Improving a minibinder against a YhcH/YjgK/YiaL family protein

The target is a YhcH/YjgK/YiaL family protein from Synergistales.

Target sequence: MIRTTVTEINRYFCLGRGIKLAVDFIKNSDLASLPPGRYPIDGAKVFALIQEVRTIFSEEALFENHFRSADLQMTISGEECVGYCPVAKLIKSGSYNEATDVQNYTGQADCIMQNKANESVSIFFPEDGHQPYVTRDISQPIKKIVVRINMEYIDS

Starting binder sequence: MIELEELDPAVRKMVEEIADEAEKHRRFYAADMPDDDGEEVRFMVYRSLDGDVYADFDDGRLVKVR

Predicted complex (target, then binder):
């Protein structure tokens, strides 16, 4: 996984055009004003999710990955933590869903990262289990963006 | 807003399955699948801050699932 900031993210444009598309959307949008929803960037291959959710404690949260996509994530407002663990260390929970491109997992985070709103950016690849929407203190509302990038848009 | 029963059967089944996961784990899911006619349907299933579960489609359809 990649852990960076909005000010440093341009150094990762070399990973593929999907990263540039995601960053351009983030920098060219008034994210605070966008209602929750799904926003196409390049059809079904690159799209943004604007989410308003309540945080939950990490003990109650599942890990997830995507088999065909990377996630580029940033908190827009509120206090969010995200748990990280390589999926090789996690235990599958339920079946892979083709429509959502989601596999859920149970296990323990290798680390829990606290996001700074409009600053912290994480990129999770298919090998990266991530546990979003987490709090260590109080369940509260957050707003975030997730840009899902089909791996064909990532050079490897 | 439309009723859940107005969705194509395959889409409705997937929406209900995702809604169960969204309600249980307070998660948001984006989905892309063909409908019964083979047309690609794109939507997001989420639990609102008020606790209701919605399916919000790219074509403007909105369904209250729970």
């Amino acid at each position: 996984m990649i852990r960076t900031t909005v000010t440093e993210i341009n150094r990762y444009f070399c990973l593929g055009r999907g990263i540039k598309l995601a960053v351009d959307f983030i920098k060219n949008s008034d994210l605070a004003s966008l209602p929750p929803g799904r926003y196409p960037i390049d059809g079904a291959k690159v799209f943004a999710l604007i989410q308003e959710v309540r945080t939950i404690f990490s003990e109650e949260a599942l890990f997830e990955n995507h088999f065909r996509s990377a996630d580029l994530q940033m908190t827009i407002s509120g206090e969010e933590c995200v748990g990280y663990c390589p999926v090789a260390k996690l235990i599958k929970s339920g079946s892979y869903n083709e429509a959502t491109d989601v596999q859920n997992y149970t296990g323990q985070a290798d680390c829990i990262m606290q996001n700074k709103a409009n600053e912290s950016v994480s990129i999770f690849f298919p090998e990266d289990g991530h546990q979003p929407y987490v709090t260590r203190d109080i369940s509260q509302p957050i707003k975030k963006i997730v840009v899902r990038i089909n791996m064909e848009y990532i050079d490897s | 807003m439309i009723e859940l029963e107005e969705l194509d059967p395959a889409v409705r089944k997937m929406v209900e399955e995702i809604a169960d996961e969204a309600e249980k784990h307070r998660r948001f899911y984006a989905a892309d699948m063909p409908d019964d006619d083979g047309e690609e349907v794109r939507f997001m299933v989420y639990r609102s801050l008020d606790g209701d579960v919605y399916a919000d489609f790219d074509d403007g359809r909105l369904v209250k699932v729970r």

All structures and binding outcomes here are predicted by computation, and none has been measured.

Problem 1. Binder D32, in the first strand, shares a backbone-to-backbone hydrogen bond with target A99. What does D32N do?

Solution. It underperforms the start badly in silico, so the start remains the working design. No reliable binding pose emerges. Asparagine could make the same backbone bond, so that contact does not explain the loss; aspartate's negative charge may matter.

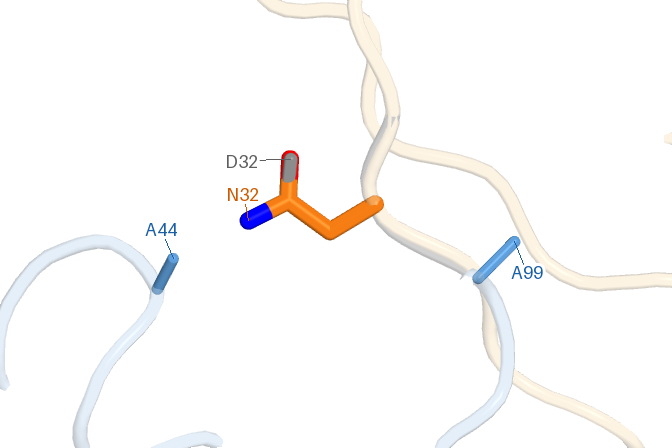
D32N laid onto the earlier pose, with the old side chain gray, the new one orange, and target A44 and A99 blue. The close-ups each come from a single predicted structure, whose polar contacts are dashed; some don't hold up in repeat predictions, and the text doesn't count them.

Problem 2. How does D32L fare, putting a hydrophobic side chain where the backbone bonds to target A99?

Solution. It too underperforms by a wide margin in silico, and the binder cannot be placed with confidence. Like asparagine, leucine lacks the carboxylate, which may be the common cause.

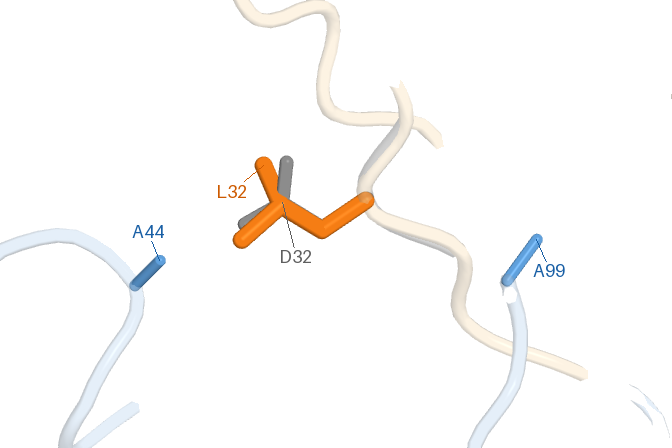
D32L laid onto the earlier pose, with target A44 and A99.

Problem 3. Binder L49, in a loop, rests against target E52 and V53. What follows from L49Y?

Solution. The variant greatly underperforms in silico, with its position on the target uncertain. Tyrosine's ring may be too bulky for a spot that accommodates leucine.

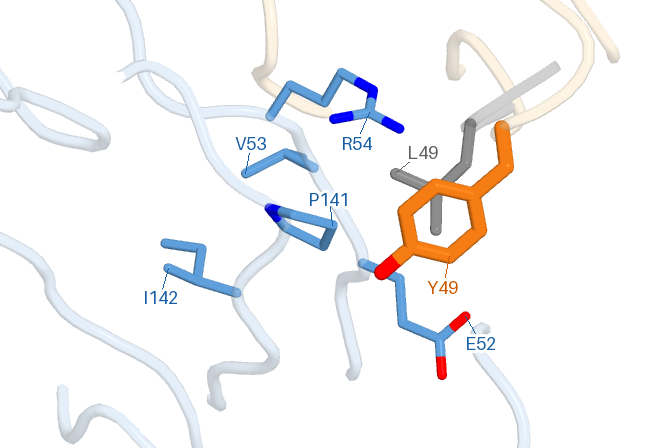
L49Y on the earlier pose, with target E52, V53, R54 and P141.

Problem 4. Binder loop residue F28 lies against target Q51, E52 and V53, while binder D32 bonds to target A99. What about F28Y+D32S?

Solution. In silico the pair underperforms severely, giving no dependable pose. Losing aspartate again could suffice, so the effect of tyrosine's added hydroxyl is unknown.

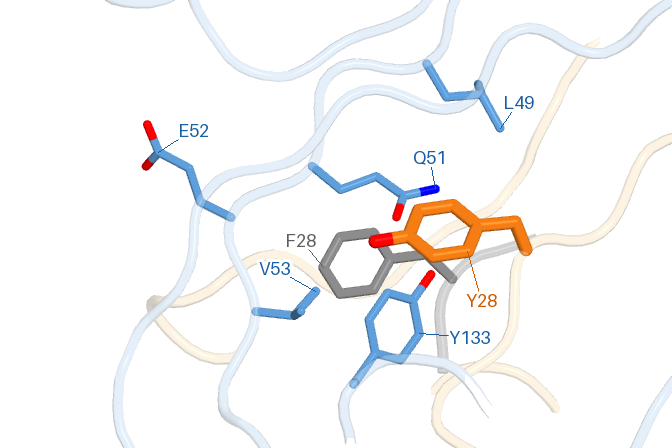
F28Y with target Q51, E52 and V53.

Problem 5. Binder M14, in the first helix, contacts target A99. How does M14L compare?

Solution. It underperforms in silico. Leucine only grazes target A99, and binder A31 loses its contact with that residue. The branched side chain probably lacks methionine's reach.

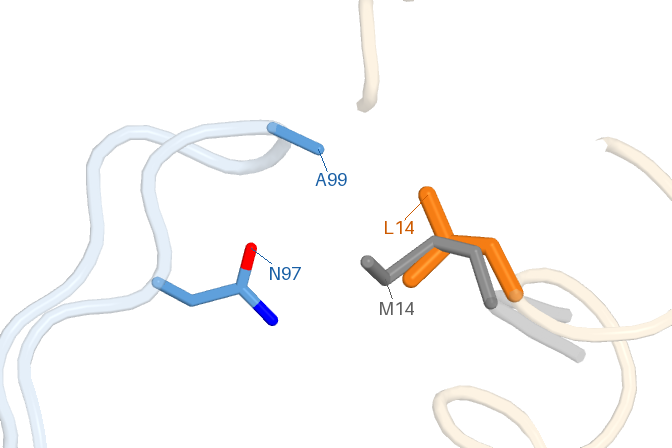
M14L with target N97 and A99.

Problem 6. Binder R42, in the second strand, touches target A44 and the likewise positive target R38. What does R42L do?

Solution. R42L outperforms the working design in silico and is carried forward. Leucine keeps both contacts, so the gain likely comes from removing charge repulsion while preserving the packing.

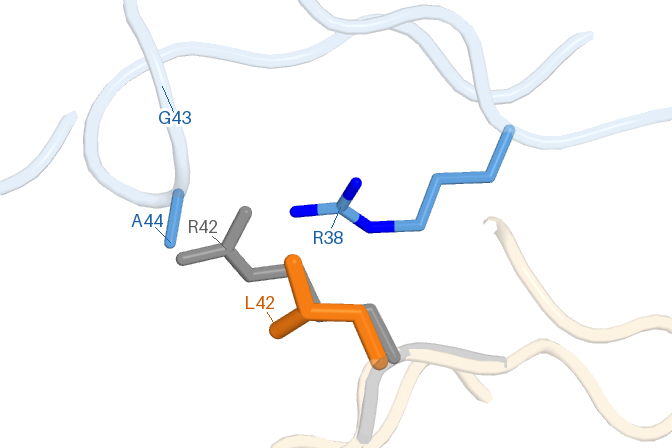
R42L with target R38, G43 and A44.

Problem 7. Binder loop residue R26 just brushes target Y133, and binder D32 pairs with the backbone of target A99. How does R26H+D32P fare?

Solution. It underperforms heavily in silico, and no trustworthy pose is found. Proline is the likelier culprit, since it lacks both the charge and the backbone NH that strands use for pairing, but this round cannot separate the mutations.

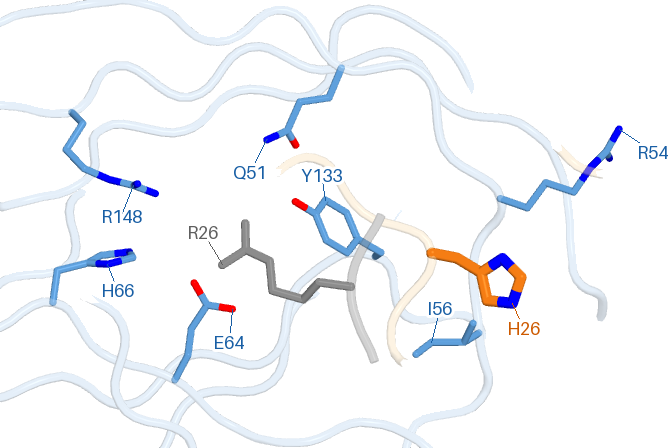
R26H laid onto the earlier pose, with target R54, I56 and Y133.

Problem 8. Binder A31, in the first strand, sits against target A99. What happens with A31G?

Solution. Glycine underperforms in silico, despite new contacts. The backbones of binder G31 and F43 hydrogen-bond to target R38, binder R27 bonds to target N104, and binder L49 reaches target P141. However, position 31 no longer touches target A99, and binder D58 loses its salt bridge and packing with target R38. These losses, with a more flexible strand, may outweigh the gains.

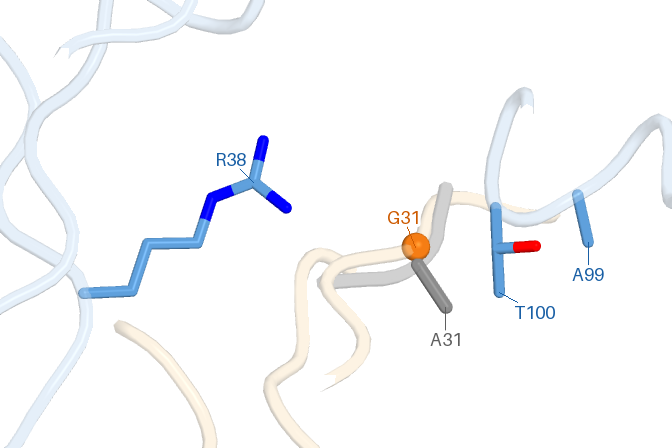
A31G with target R38, A99 and T100.

Problem 9. What if A31L instead enlarges the side chain that meets target A99?

Solution. This mutation underperforms drastically in silico and leaves the binding mode unresolved. Leucine may crowd a space suited to a methyl group.

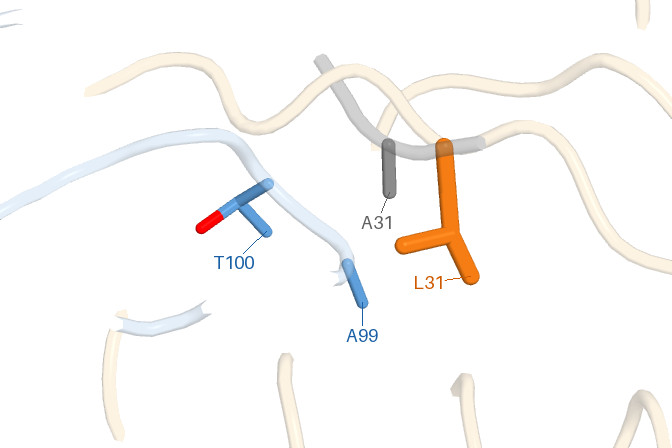
A31L with target A99 and T100.

Problem 10. Binder Y29, in the first strand, covers target T100 and V102, and binder L49 meets target E52 and V53. What comes of Y29V+L49K?

Solution. The combination strongly underperforms in silico, without a convincing pose. Valine offers less surface than an aromatic ring, and lysine puts charge at a packing position; either could be responsible.

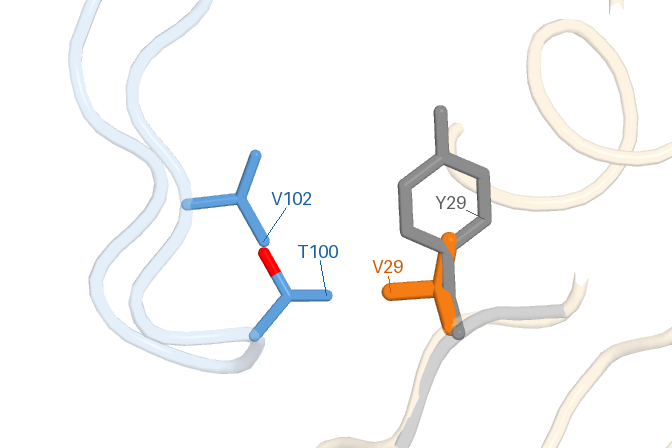
Y29V on the earlier pose, with target T100 and V102.

Problem 11. Binder L42 now lies against target R38 and A44. How does L42K compare?

Solution. Lysine underperforms leucine by a large margin in silico. It still touches target R38 but not A44, and binder D58 stops packing against that arginine. Restoring a positive charge here probably restores the repulsion.

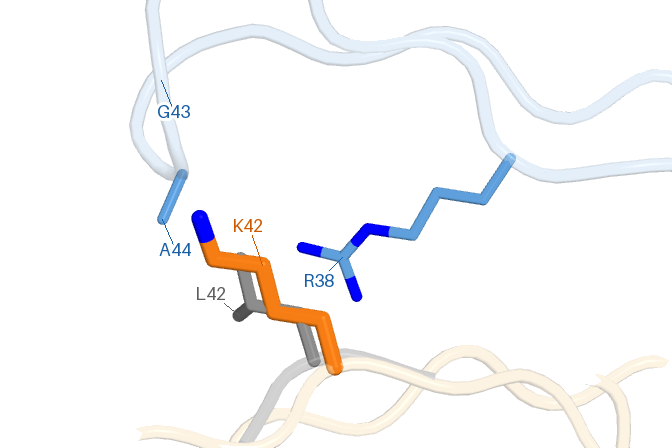
L42K with target R38, G43 and A44.

Problem 12. Binder M14 contacts target A99, while binder R26 has little direct contact with the target. What does M14W+R26N do?

Solution. Together they underperform in silico. W14 still meets target A99, and N26 bonds to the backbone of target R54 and touches target I56. Binder R27 and Y46 also reach target P132 and P36, respectively. These added contacts do not explain the decline, and neither mutation can be singled out.

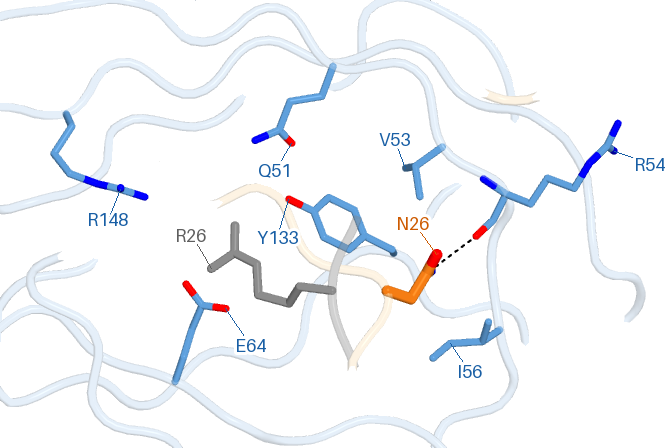
R26N with target R54, I56 and Y133.

Problem 13. Binder R47, in the second strand, makes only glancing contact with target E52. What is the effect of R47M?

Solution. Methionine outperforms arginine in silico and joins R42L in the working design. Its contact with target E52 is just as faint, while binder R27 gains contact with target P132. The benefit may be indirect, perhaps through the binder's fold or charge; the contacts leave this open.

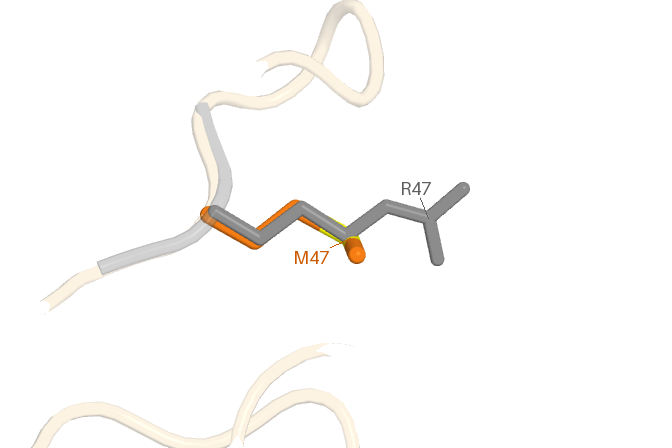
R47M, with no target residue near enough to draw.

Problem 14. In the working design, binder R26 sits near another positive residue, target R54. How does R26H fare alone?

Solution. It roughly matches the working design in silico and is not kept. Histidine rests against target I56 and should ease the repulsion, apparently to little net effect. This strengthens the case against proline in round 7.

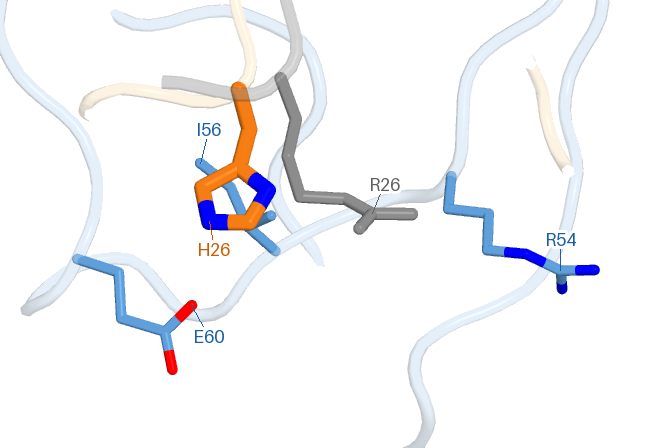
R26H with target R54, I56 and E60.

Problem 15. Binder I18, in the first helix, leans on target T100. What does I18P do?

Solution. In silico it underperforms sharply, with no credible placement on the target. Proline probably disrupts the helix as well as removing isoleucine's packing surface.

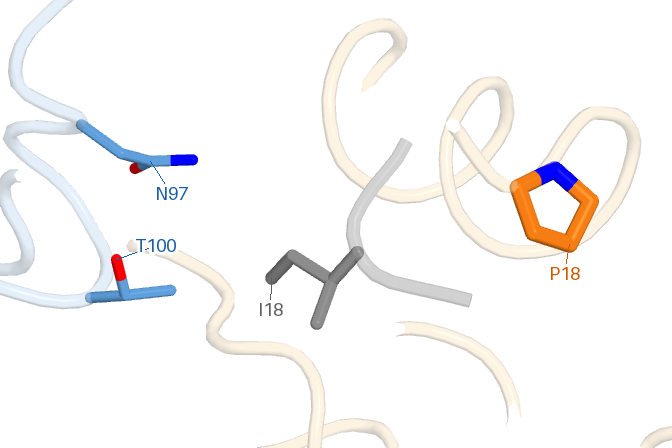
I18P laid onto the earlier pose, with target N97 and T100.

Problem 16. Binder A30, in the first strand, touches target F47 and L49, and the binder's own L49 touches target E52, V53 and P141. What about A30M+L49E?

Solution. The variant greatly underperforms in silico. M30 keeps alanine's partners and adds target R38, which binder L42 no longer touches, while E49 makes no lasting target contact. Methionine may displace binder L42, or target E52 may repel the glutamate; their shares are unknown.

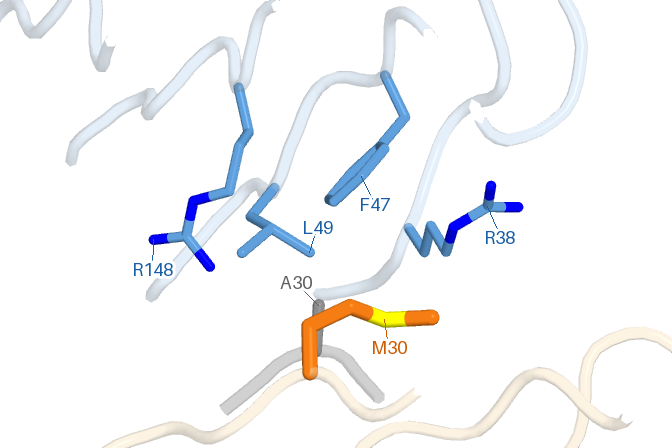
A30M with target R38, F47 and L49.

Problem 17. Binder R26 lies near target R54, and binder M44, in the second strand, contacts target G37. How does R26H+M44S fare?

Solution. The pair outperforms the working design in silico, and both mutations are kept. H26 meets target I56, S44 only skims target R38 and L49, and binder F28 now reaches target G37. Since R26H alone changes little, M44S likely supplies the gain, by itself or together with histidine, perhaps by making room for binder F28.

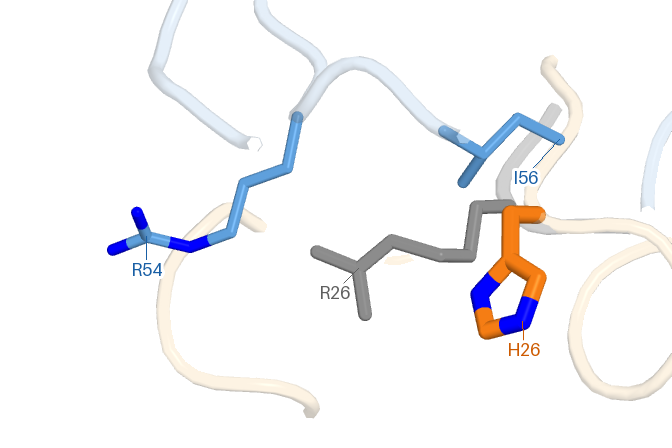
R26H with target R54 and I56.

The best design overall carries R26H+R42L+M44S+R47M. It far outperforms the start in silico, and its interface is predicted with confidence.

Final binder sequence: MIELEELDPAVRKMVEEIADEAEKHHRFYAADMPDDDGEEVLFSVYMSLDGDVYADFDDGRLVKVR

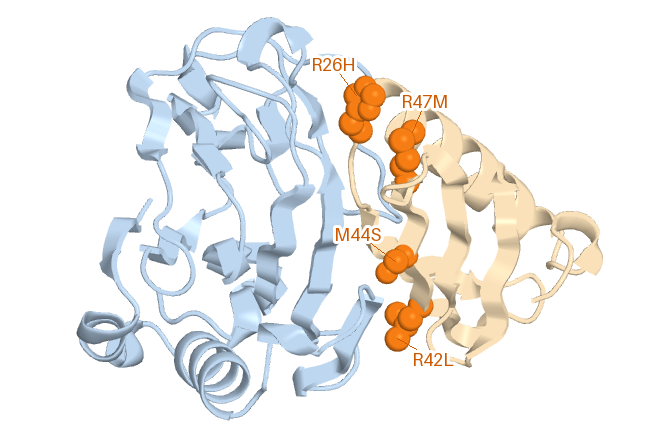
The final complex, with the target pale blue, the binder pale orange, and side chains that differ from the start as orange spheres.

The predictions favor a binder whose first strand fits closely against the target: aromatic Y29 on target T100 and V102, small A30 on target F47 and L49, and A31 and D32 at target A99. Alanine is preferred to both glycine and leucine at binder position 31, and every variant lacking D32 fares far worse, although its modelled bond uses only the backbone. From the helix, hydrophobic M14 and I18 add packing on target A99 and T100, and H25 meets target L62.

In the binder's loops, the favored design has salt bridges from R27 to target E64 and from D58 to target R38. It sets aromatic F28 against target G37, L49 and Q51, and a leucine at position 49 against target E52, V53 and P141. Along the second strand, the predictions favor uncharged side chains: leucine at 42, methionine at 47, and a small serine at 44, tested only alongside H26. They argue against positive charge at binder position 42 beside target R38, tyrosine and possibly charged residues at binder position 49, and proline in the contacting helix or strand.